# A nanobody against a nuclear transport factor 2 family protein

The starting design is a nanobody modelled against a protein of the nuclear transport factor 2 family.

Target sequence: MKIVFSFAVLTCSLLLSLHQPASAENTGVSEKQVGKIIGQFQDAIKNKDIAGFMGLFLREDVTWTAAYTDASVERYNASIKNTKEPLATRVQAGGSPRKFIESIAKNKAPQSEIFSNVRIDTDGDIAHVWFDYTFMVGTYKSAWGKESWQLVRTETGWKISAVTWSSEENPVQPDA

Starting binder: EVQLVESGGGLVQAGGSLRLSCVASGIDIGNKSLAWYRQPPGNERDWVATIRVFEKFYADSVKGRFTVSRDNAKNTLYLQMNSLEPEDTATYYCWDRFRDIWGQGTLVTVSS

Structure prediction before any mutation:
């Protein structure tokens, strides 16, 4: 009666072998490819490269949404007290990647984003990126926060399908 | 020093158009919230339009007729005013909220 228990062990080993993740090698390649997209994003901003920037996105109307900090919203609304201007709200959803890069390309000032603490999660088919950012105008830290990307792998490579970020506006004005 | 200088005001017939300019110096307007206000003769200064980083907002009285925009290369804020009405007669000011700085204004007179 010992033969029945031996089949249970072999069956578990075969099931684990059939569920072997191909993902470690594929995920490592995908992490490097997504890492390249991050660098291209930063370079396109620095170089004011509209075509290069837009090429990173799945399409024109991807999610492009900011959430402002409570402190930034409160400072803004204090400045428009007693006016008829609509109060600022926490969510800005009227932007797009194209509006963003076109604004940068038209601006004479050097502009860049500095990323840190970058985390990439992927199964080789989709990816999520999470990082700290600082948006620079020359040497001035204009805004900072957290940024999140969703990406999908297409026949032509990885594409950004959604961008959301938090934004703390620098309360200290740049030097004149 | 930071300065805002408006121009482009003048006399125009009702139904006509004008474009106002606000040239900034001493600041970079490219990522700033900037606004247009107007002061009709004998009245309080009133909000007209705001451009924020991504969005534009308009007073109900000017929606569909006025457009705010900026040209970062020229460091200039614009107000395109179409289908002008006599009630649009005012001195128009640009405002940098961050620094609480106003321009000196430009007069627009709309004749009937």
């Amino acid at each position: 009666m010992k033969i029945v228990f031996s089949f249970a062990v072999l069956t578990c080993s075969l099931l684990l072998s059939l569920h072997q993740p191909a993902s470690a090698e594929n995920t490592g390649v995908s992490e490097k490819q997504v890492g390249k997209i991050i660098g291209q994003f930063q370079d396109a901003i620095k170089n004011k490269d509209i075509a290069g920037f837009m090429g990173l996105f799945l399409r024109e109307d991807v999610t492009w949404t900011a959430a402002y900090t409570d402190a930034s919203v409160e400072r803004y609304n204090a400045s428009i007290k007693n006016t008829k201007e609509p109060l600022a709200t926490r969510v800005q959803a009227g932007g797009s990647p194209r509006k963003f890069i076109e604004s940068i390309a038209k601006n004479k000032a050097p502009q860049s984003e500095i990323f840190s603490n970058v985390r990439i999660d992927t199964d080789g088919d989709i990816a999520h990126v999470w990082f700290d950012y600082t948006f620079m105008v020359g040497t001035y830290k204009s805004a900072w926060g957290k940024e999140s990307w969703q990406l999908v792998r297409t026949e032509t490579g990885w594409k950004i399908s959604a961008v959301t970020w938090s934004s703390e506006e620098n309360p200290v004005q740049p030097d004149a | 020093e930071v300065q805002l200088v408006e121009s482009g005001g003048g006399l125009v017939q009702a139904g006509g158009s004008l474009r106002l300019s606000c040239v900034a110096s001493g600041i970079d307007i490219g990522n700033k919230s900037l606004a247009w206000y107007r002061q009709p003769p004998g009245n309080e200064r009133d909000w007209v339009a705001t451009i924020r980083v991504f969005e534009k907002f308009y007073a109900d009285s000017v929606k569909g007729r006025f457009t705010v925009s900026r040209d970062n290369a020229k460091n200039t804020l614009y107000l395109q005013m179409n289908s002008l009405e006599p009630e649009d007669t005012a001195t128009y000011y640009c405002w940098d909220r961050f620094r609480d700085i106003w321009g000196q204004g430009t007069l627009v007179t709309v004749s009937s």

Numbering runs sequentially along each chain, without an antibody scheme. Every structure and effect described here comes from computational prediction, and none is measured.

The binder uses its three variable loops (CDRs) and its framework. Its Ser33, Arg52 and Arg97 gather around Tyr76 on a target helix, while Thr50 and both arginines engage Glu85 in the following target loop. The binder's Tyr37, Asp46, Trp47 and Phe57 line that loop, and its Phe98 and Arg99 reach target Gln173. Each variant is made from, and compared with, the best design so far, called the template.

## Around the target's Tyr76 and Glu85, and the flanking loops

Under Ser33Gly, predicted binding is much worse. Ser33, in CDR1, rests against target Tyr76 and hydrogen-bonds to it, whereas glycine makes no lasting contact. Binder residues 57, 97 and 98 also lose packing, although Lys32 gains polar contacts. Removing even this small side chain may loosen the wider fit.

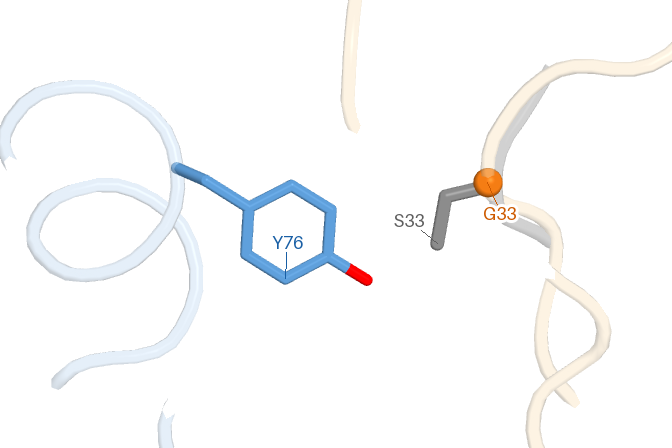
Ser33Gly beside target Tyr76, with the old side chain in gray, the new residue in orange and the target in blue. Here and below, any dashes link polar atoms that lie close in one sampled model; the text goes by what most predictions agree on, which may be fewer bonds.

As a variant of the template, Thr50Pro with Arg97Met is a much weaker predicted binder. Thr50 in CDR2 hydrogen-bonds to target Glu85; Arg97 in CDR3 forms a salt bridge with it and hydrogen-bonds to target Tyr76 and Ser79. Neither new side chain can donate such bonds, and proline may distort the strand. The variant cannot be placed reliably, and the two effects cannot be separated.

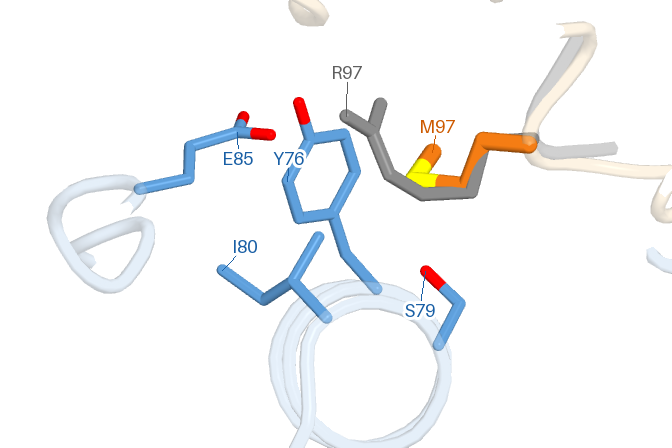
Arg97Met, laid onto the template's pose, with target Tyr76, Ser79, Ile80 and Glu85.

In the variant carrying Asp28Met and Glu55Lys, modelled recognition is much poorer. Position 28, in CDR1, exchanges glancing contacts for packing against target Pro174. Position 55, in CDR2, reverses charge and loses its hydrogen bond to target Gln92, and the backbone bond from binder Ala73 to target Lys106 disappears. Either edit could be responsible.

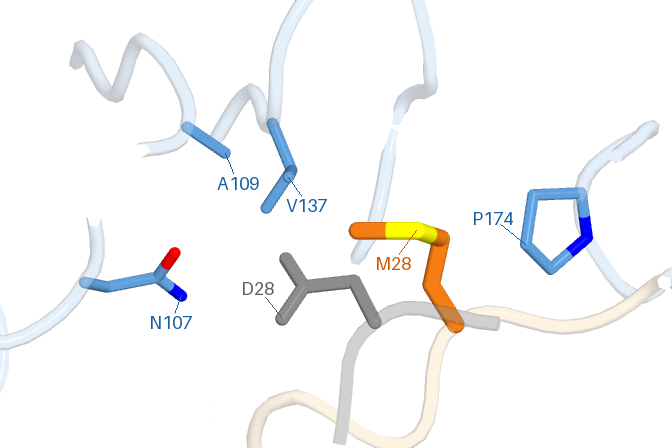
Asp28Met with target Asn107, Ala109, Val137 and Pro174.

Given Ser33Thr, the binder is expected to bind much less readily. Threonine retains a hydroxyl like the one serine offers target Tyr76, yet no dependable binding arrangement emerges. The added methyl branch may be too bulky here, though there are no contacts to confirm it.

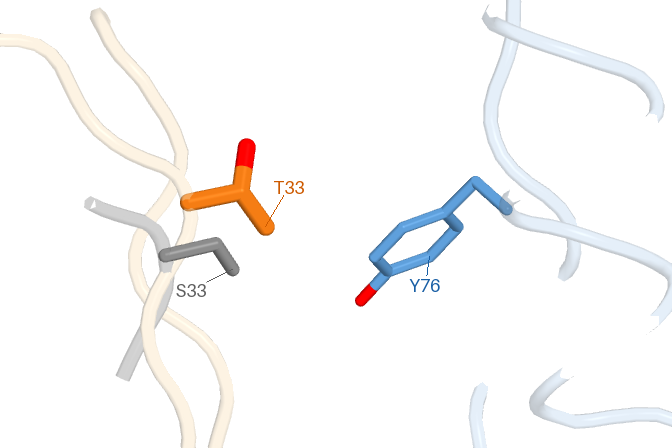
Ser33Thr beside target Tyr76.

Gly30Pro and Phe98Tyr, applied together, yield a tighter predicted binder, which becomes the template. In CDR1, Pro30 lies against target Asn107, which glycine only grazes. In CDR3, Tyr98 packs against target Gln173 but lacks phenylalanine's backbone bond to it and its contact with target Pro171. Binder Arg97 and Arg99 also shed contacts. Proline may help by stiffening its loop, but neither edit is tested alone.

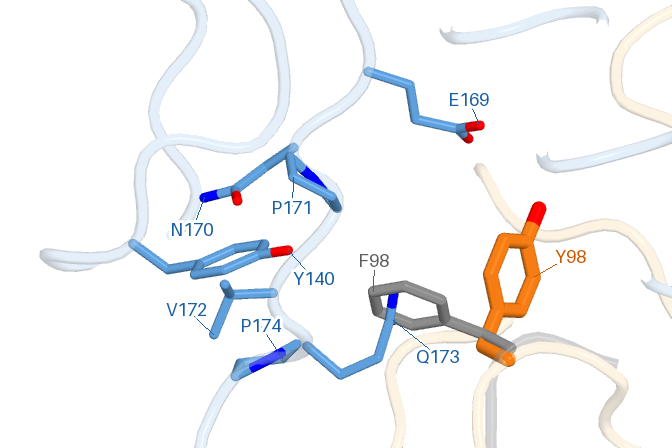
Phe98Tyr with target Tyr140 and the stretch from Glu169 to Pro174.

Under Thr50Tyr, computed binding is much worse. The small threonine both touches and hydrogen-bonds to target Glu85, while the tyrosine variant has no trustworthy placement. An aromatic ring probably cannot fit there and still present its hydroxyl to the carboxylate.

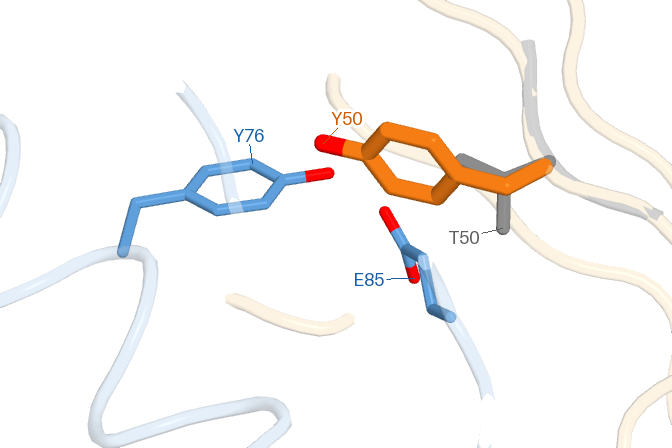
Thr50Tyr, superimposed on the template's pose, with target Tyr76 and Glu85.

## The CDR2 and CDR1 surfaces

As a variant of the template, Glu55Thr is a weaker predicted binder. Glutamate hydrogen-bonds to target Gln92, whereas threonine holds no consistent contact. The shorter, branched side chain may simply fail to reach this target loop.

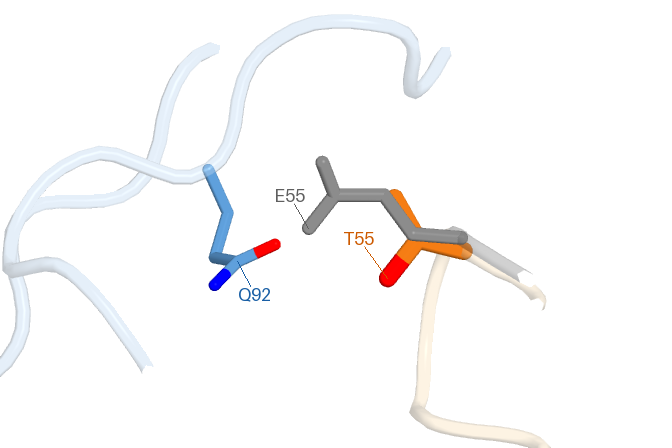
Glu55Thr beside target Gln92.

In the Phe57Val variant, predicted recognition is poorer. The CDR2 phenylalanine lies against target Pro86, a commonly favorable pairing of aromatic and proline rings. Valine only brushes target Glu85 and Pro86, and binder Pro30 loses its packing against target Asn107. Valine seems too small to cover the proline.

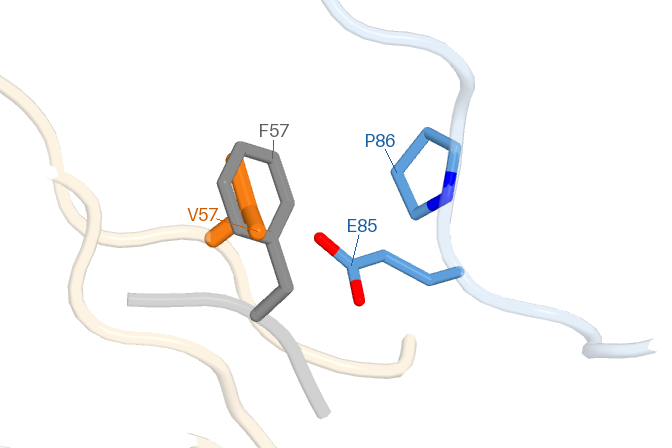
Phe57Val with target Glu85 and Pro86.

With Lys32Arg and Ser33Glu, the binder is expected to engage the target much less readily. In the template, these CDR1 residues hydrogen-bond to target Gln173 and Tyr76, respectively; the variant's position is uncertain. A large, charged residue at 33 may crowd Tyr76 or repel target Glu85, although the arginine could contribute too.

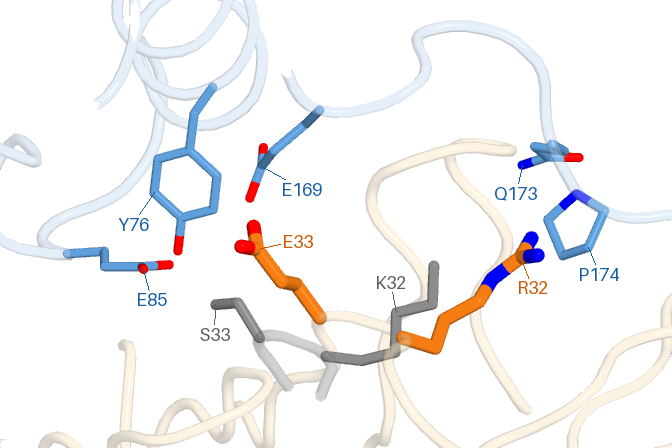
Lys32Arg and Ser33Glu with target Tyr76, Glu85, Glu169, Gln173 and Pro174.

Phe57Trp, applied to the template, yields a much looser predicted binder. Tryptophan fails to keep the contact with target Pro86, and binder Glu55 loses its hydrogen bond to target Gln92. Taken with the valine result, this suggests that the site selects for size and shape, and that aromatic character alone is insufficient.

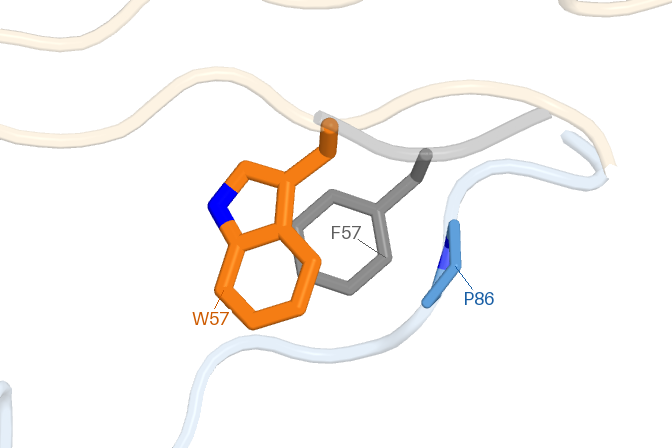
Phe57Trp beside target Pro86.

Under Pro30Gln, predicted binding is better, and the edit joins the template. Glutamine preserves proline's packing against target Asn107 and adds hydrogen bonds to both Asn107 and Gln111. An amide can donate and accept, which plausibly suits these two target amides. Binder Asn72 also gains contact with Asn107, but does so in several poorer variants as well.

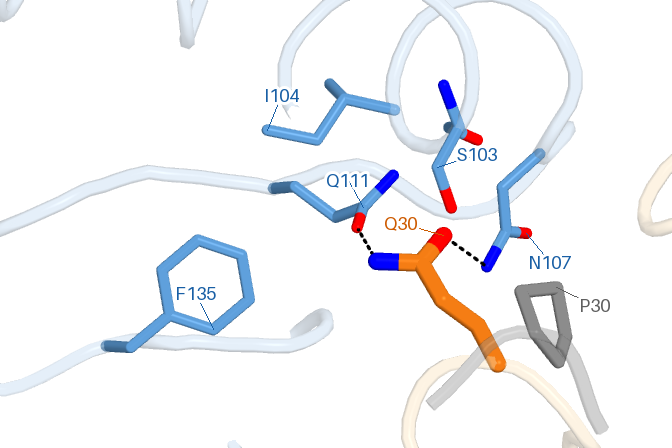
Pro30Gln among target Ser103, Ile104, Asn107, Gln111 and Phe135.

As a variant of the template, Glu55Gln is predicted to be about equally effective, and Glu55 stays. Glutamine merely skims target Gln92, so neither the charge nor that hydrogen bond appears essential. Set against threonine, the result suggests that a longer polar side chain matters more, though the contacts do not show why.

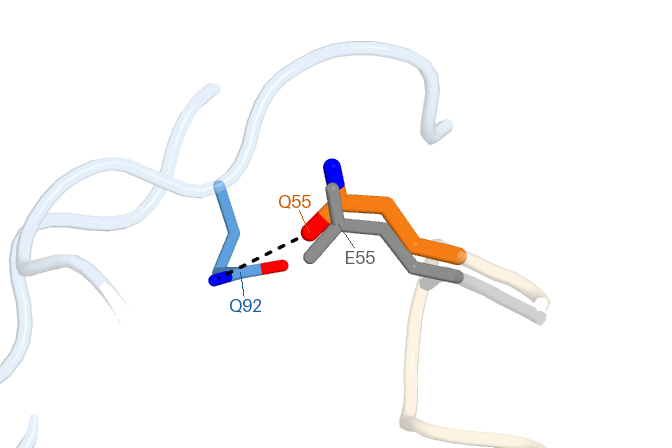
Glu55Gln beside target Gln92.

In the variant combining Phe54Asp and Phe57Leu, modelled recognition is poorer. In this template, Phe54 of CDR2 touches target Ala66, Gln92, Gly95 and Trp165; aspartate reaches only Gly94 and Gly95. Leu57, like valine before it, scarcely meets target Pro86. Lost aromatic packing at either position could account for the decline.

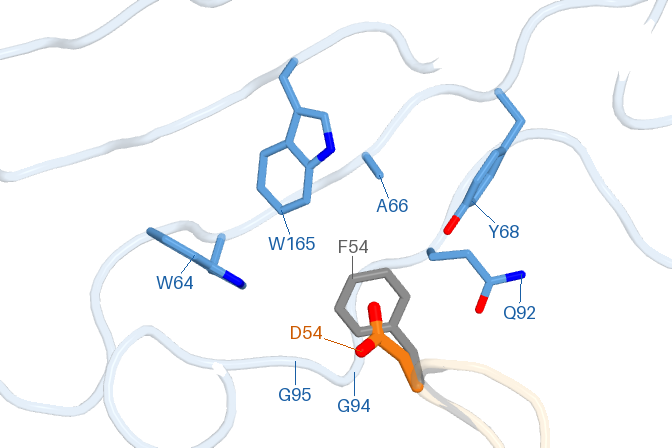
Phe54Asp with target Trp64, Ala66, Tyr68, Gln92, Gly94, Gly95 and Trp165.

Carrying Ser33Gly and Phe57Leu, the binder is expected to bind much less readily. Its close contacts from these positions to target Tyr76 and Pro86 become marginal, although binder Glu55 gains packing against target Gln92. Ser33Gly alone is very costly in the starting design, so it may explain much of this loss.

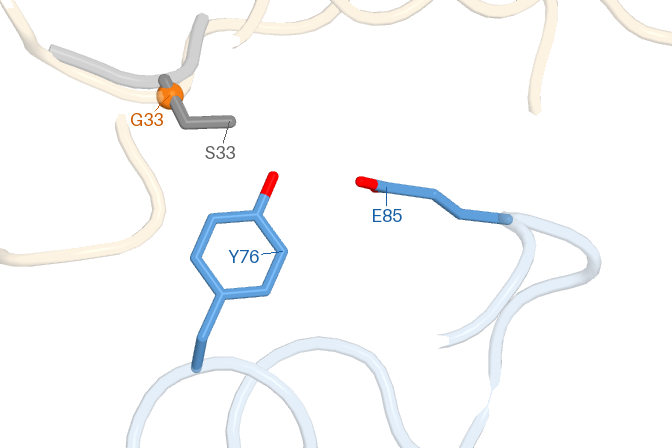
Ser33Gly with target Tyr76 and Glu85.

Val53Gly, applied to the template, yields a tighter predicted binder and is carried forward. Neither residue does much directly: valine grazes target Tyr68, and glycine grazes target Gln92. The gains fall to the CDR2 neighbors, as Phe54 meets target Ser103 and Glu55 settles against target Ala93, hydrogen-bonding to its backbone. Glycine's conformational freedom may let the loop seat more closely.

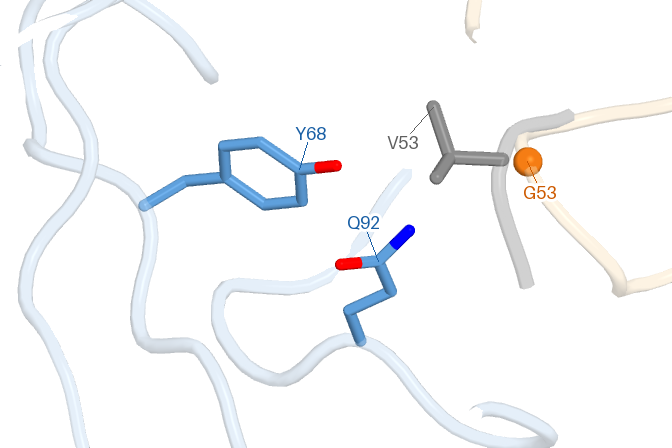
Val53Gly with target Tyr68 and Gln92.

## The target helices bearing Phe100 and Tyr76

Under Asn31Phe and Arg97Pro together, predicted binding is better, and both edits enter the template. Asn31 in CDR1 hardly reaches target Ser103, whereas phenylalanine nestles among target Phe100, Ser103, Ile104 and Phe135, a largely hydrophobic patch. Arg97, by now salt-bridged to target Glu169, gives way to a proline that contacts target Tyr76 and Ile80 and hydrogen-bonds to Ser79 through its own backbone.

Elsewhere, binder Val2, Ile27 and Asp28 gain packing, while Lys32 loses its hydrogen bond to target Gln173, and Ser33 and Arg52 lose theirs to Tyr76. New nonpolar contact seems to outweigh the polar losses, but each edit's share is unknown.

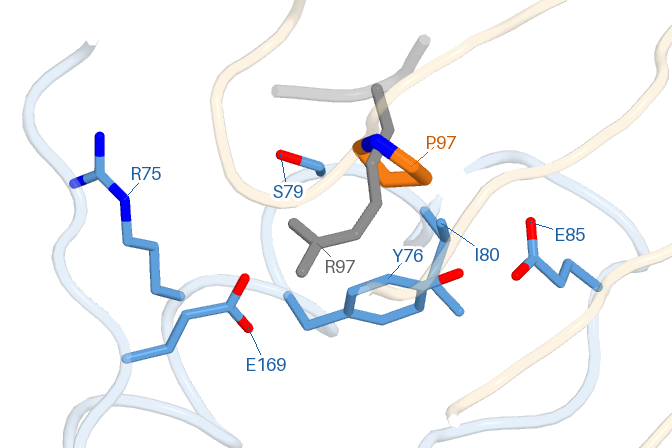
Arg97Pro with target Arg75, Tyr76, Ser79, Ile80, Glu85 and Glu169.

As a variant of the template, Phe31Ile with Arg52Gly is a much weaker predicted binder. The pair removes the ring from the hydrophobic patch and strips CDR2 of an arginine that touches target Tyr76 and Ala88, pairs with Glu85 and hydrogen-bonds to the backbone of Pro86 and Leu87. No reliable complex results. Losing that network is a plausible cause, though isoleucine may also fit poorly.

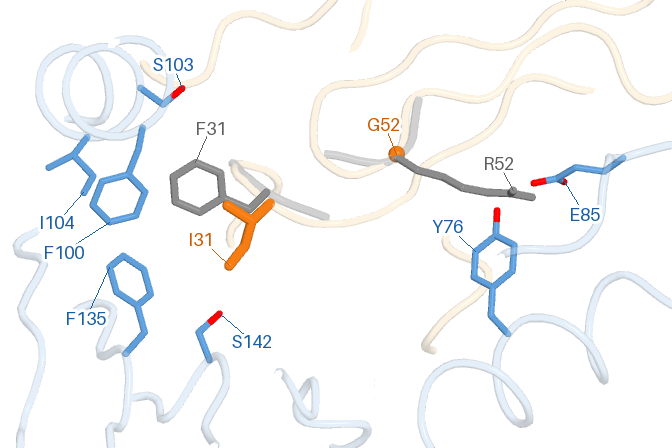
Phe31Ile and Arg52Gly, laid onto the template's pose, with target Tyr76, Glu85, Phe100, Ile104 and Phe135.

In the Pro97Val variant, predicted recognition is essentially intact, and the template keeps proline. Valine retains contact with target Tyr76 but gives up Ile80 and the bond to Ser79. Binder Lys32 gains bonds to target Ser142 and Glu169, and Arg52 regains its bond to Tyr76, while binder Val2, Asn72 and Tyr98 lose contacts. These changes appear to balance, so proline's ring seems dispensable.

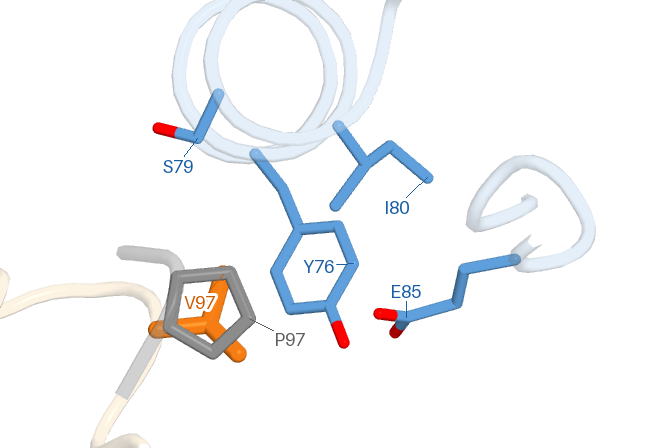
Pro97Val with target Tyr76, Ser79, Ile80 and Glu85.

## The whole interface

The best design carries Gly30Gln, Asn31Phe, Val53Gly, Arg97Pro and Phe98Tyr, and is predicted to bind far better than the start, with a confidently modelled interface.

Final binder: EVQLVESGGGLVQAGGSLRLSCVASGIDIQFKSLAWYRQPPGNERDWVATIRGFEKFYADSVKGRFTVSRDNAKNTLYLQMNSLEPEDTATYYCWDPYRDIWGQGTLVTVSS

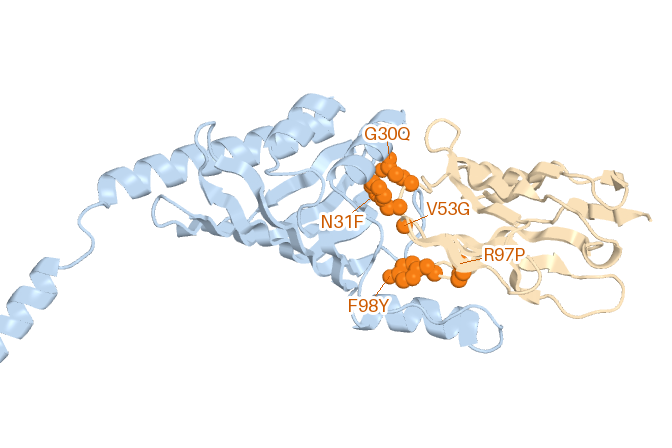
The final complex, with the target in pale blue, the binder in pale orange and the side chains that differ from the start as orange spheres.

Around target Tyr76 and Glu85, the predictions favor a closely fitted polar core of binder Ser33, Thr50 and Arg52, though the arginine is tested only in a pair. Along the adjoining target loop, they favor Phe57 against Pro86, beside the unedited framework contacts of Tyr37, Asp46 and Trp47.

In CDR1, they favor an amide at 30 facing target Asn107 and Gln111 and, on paired evidence, an aromatic ring at 31 against the target's Phe100 patch. In CDR2, they favor glycine at 53, probably a ring at 54, and glutamate or glutamine at 55. In CDR3, a compact nonpolar residue, proline or valine, serves at 97. Binder Tyr98 ends up touching both the target's Tyr76 helix and its Glu169 and Pro171, although its separate value is untested.

The predictions disfavor removing or enlarging the binder's side chain at 33, adding bulk at 50, shortening 55 to threonine, and replacing Phe57 with either a smaller aliphatic group or a larger ring. Overall, they favor preserving these close fits while adding complementary contacts around them.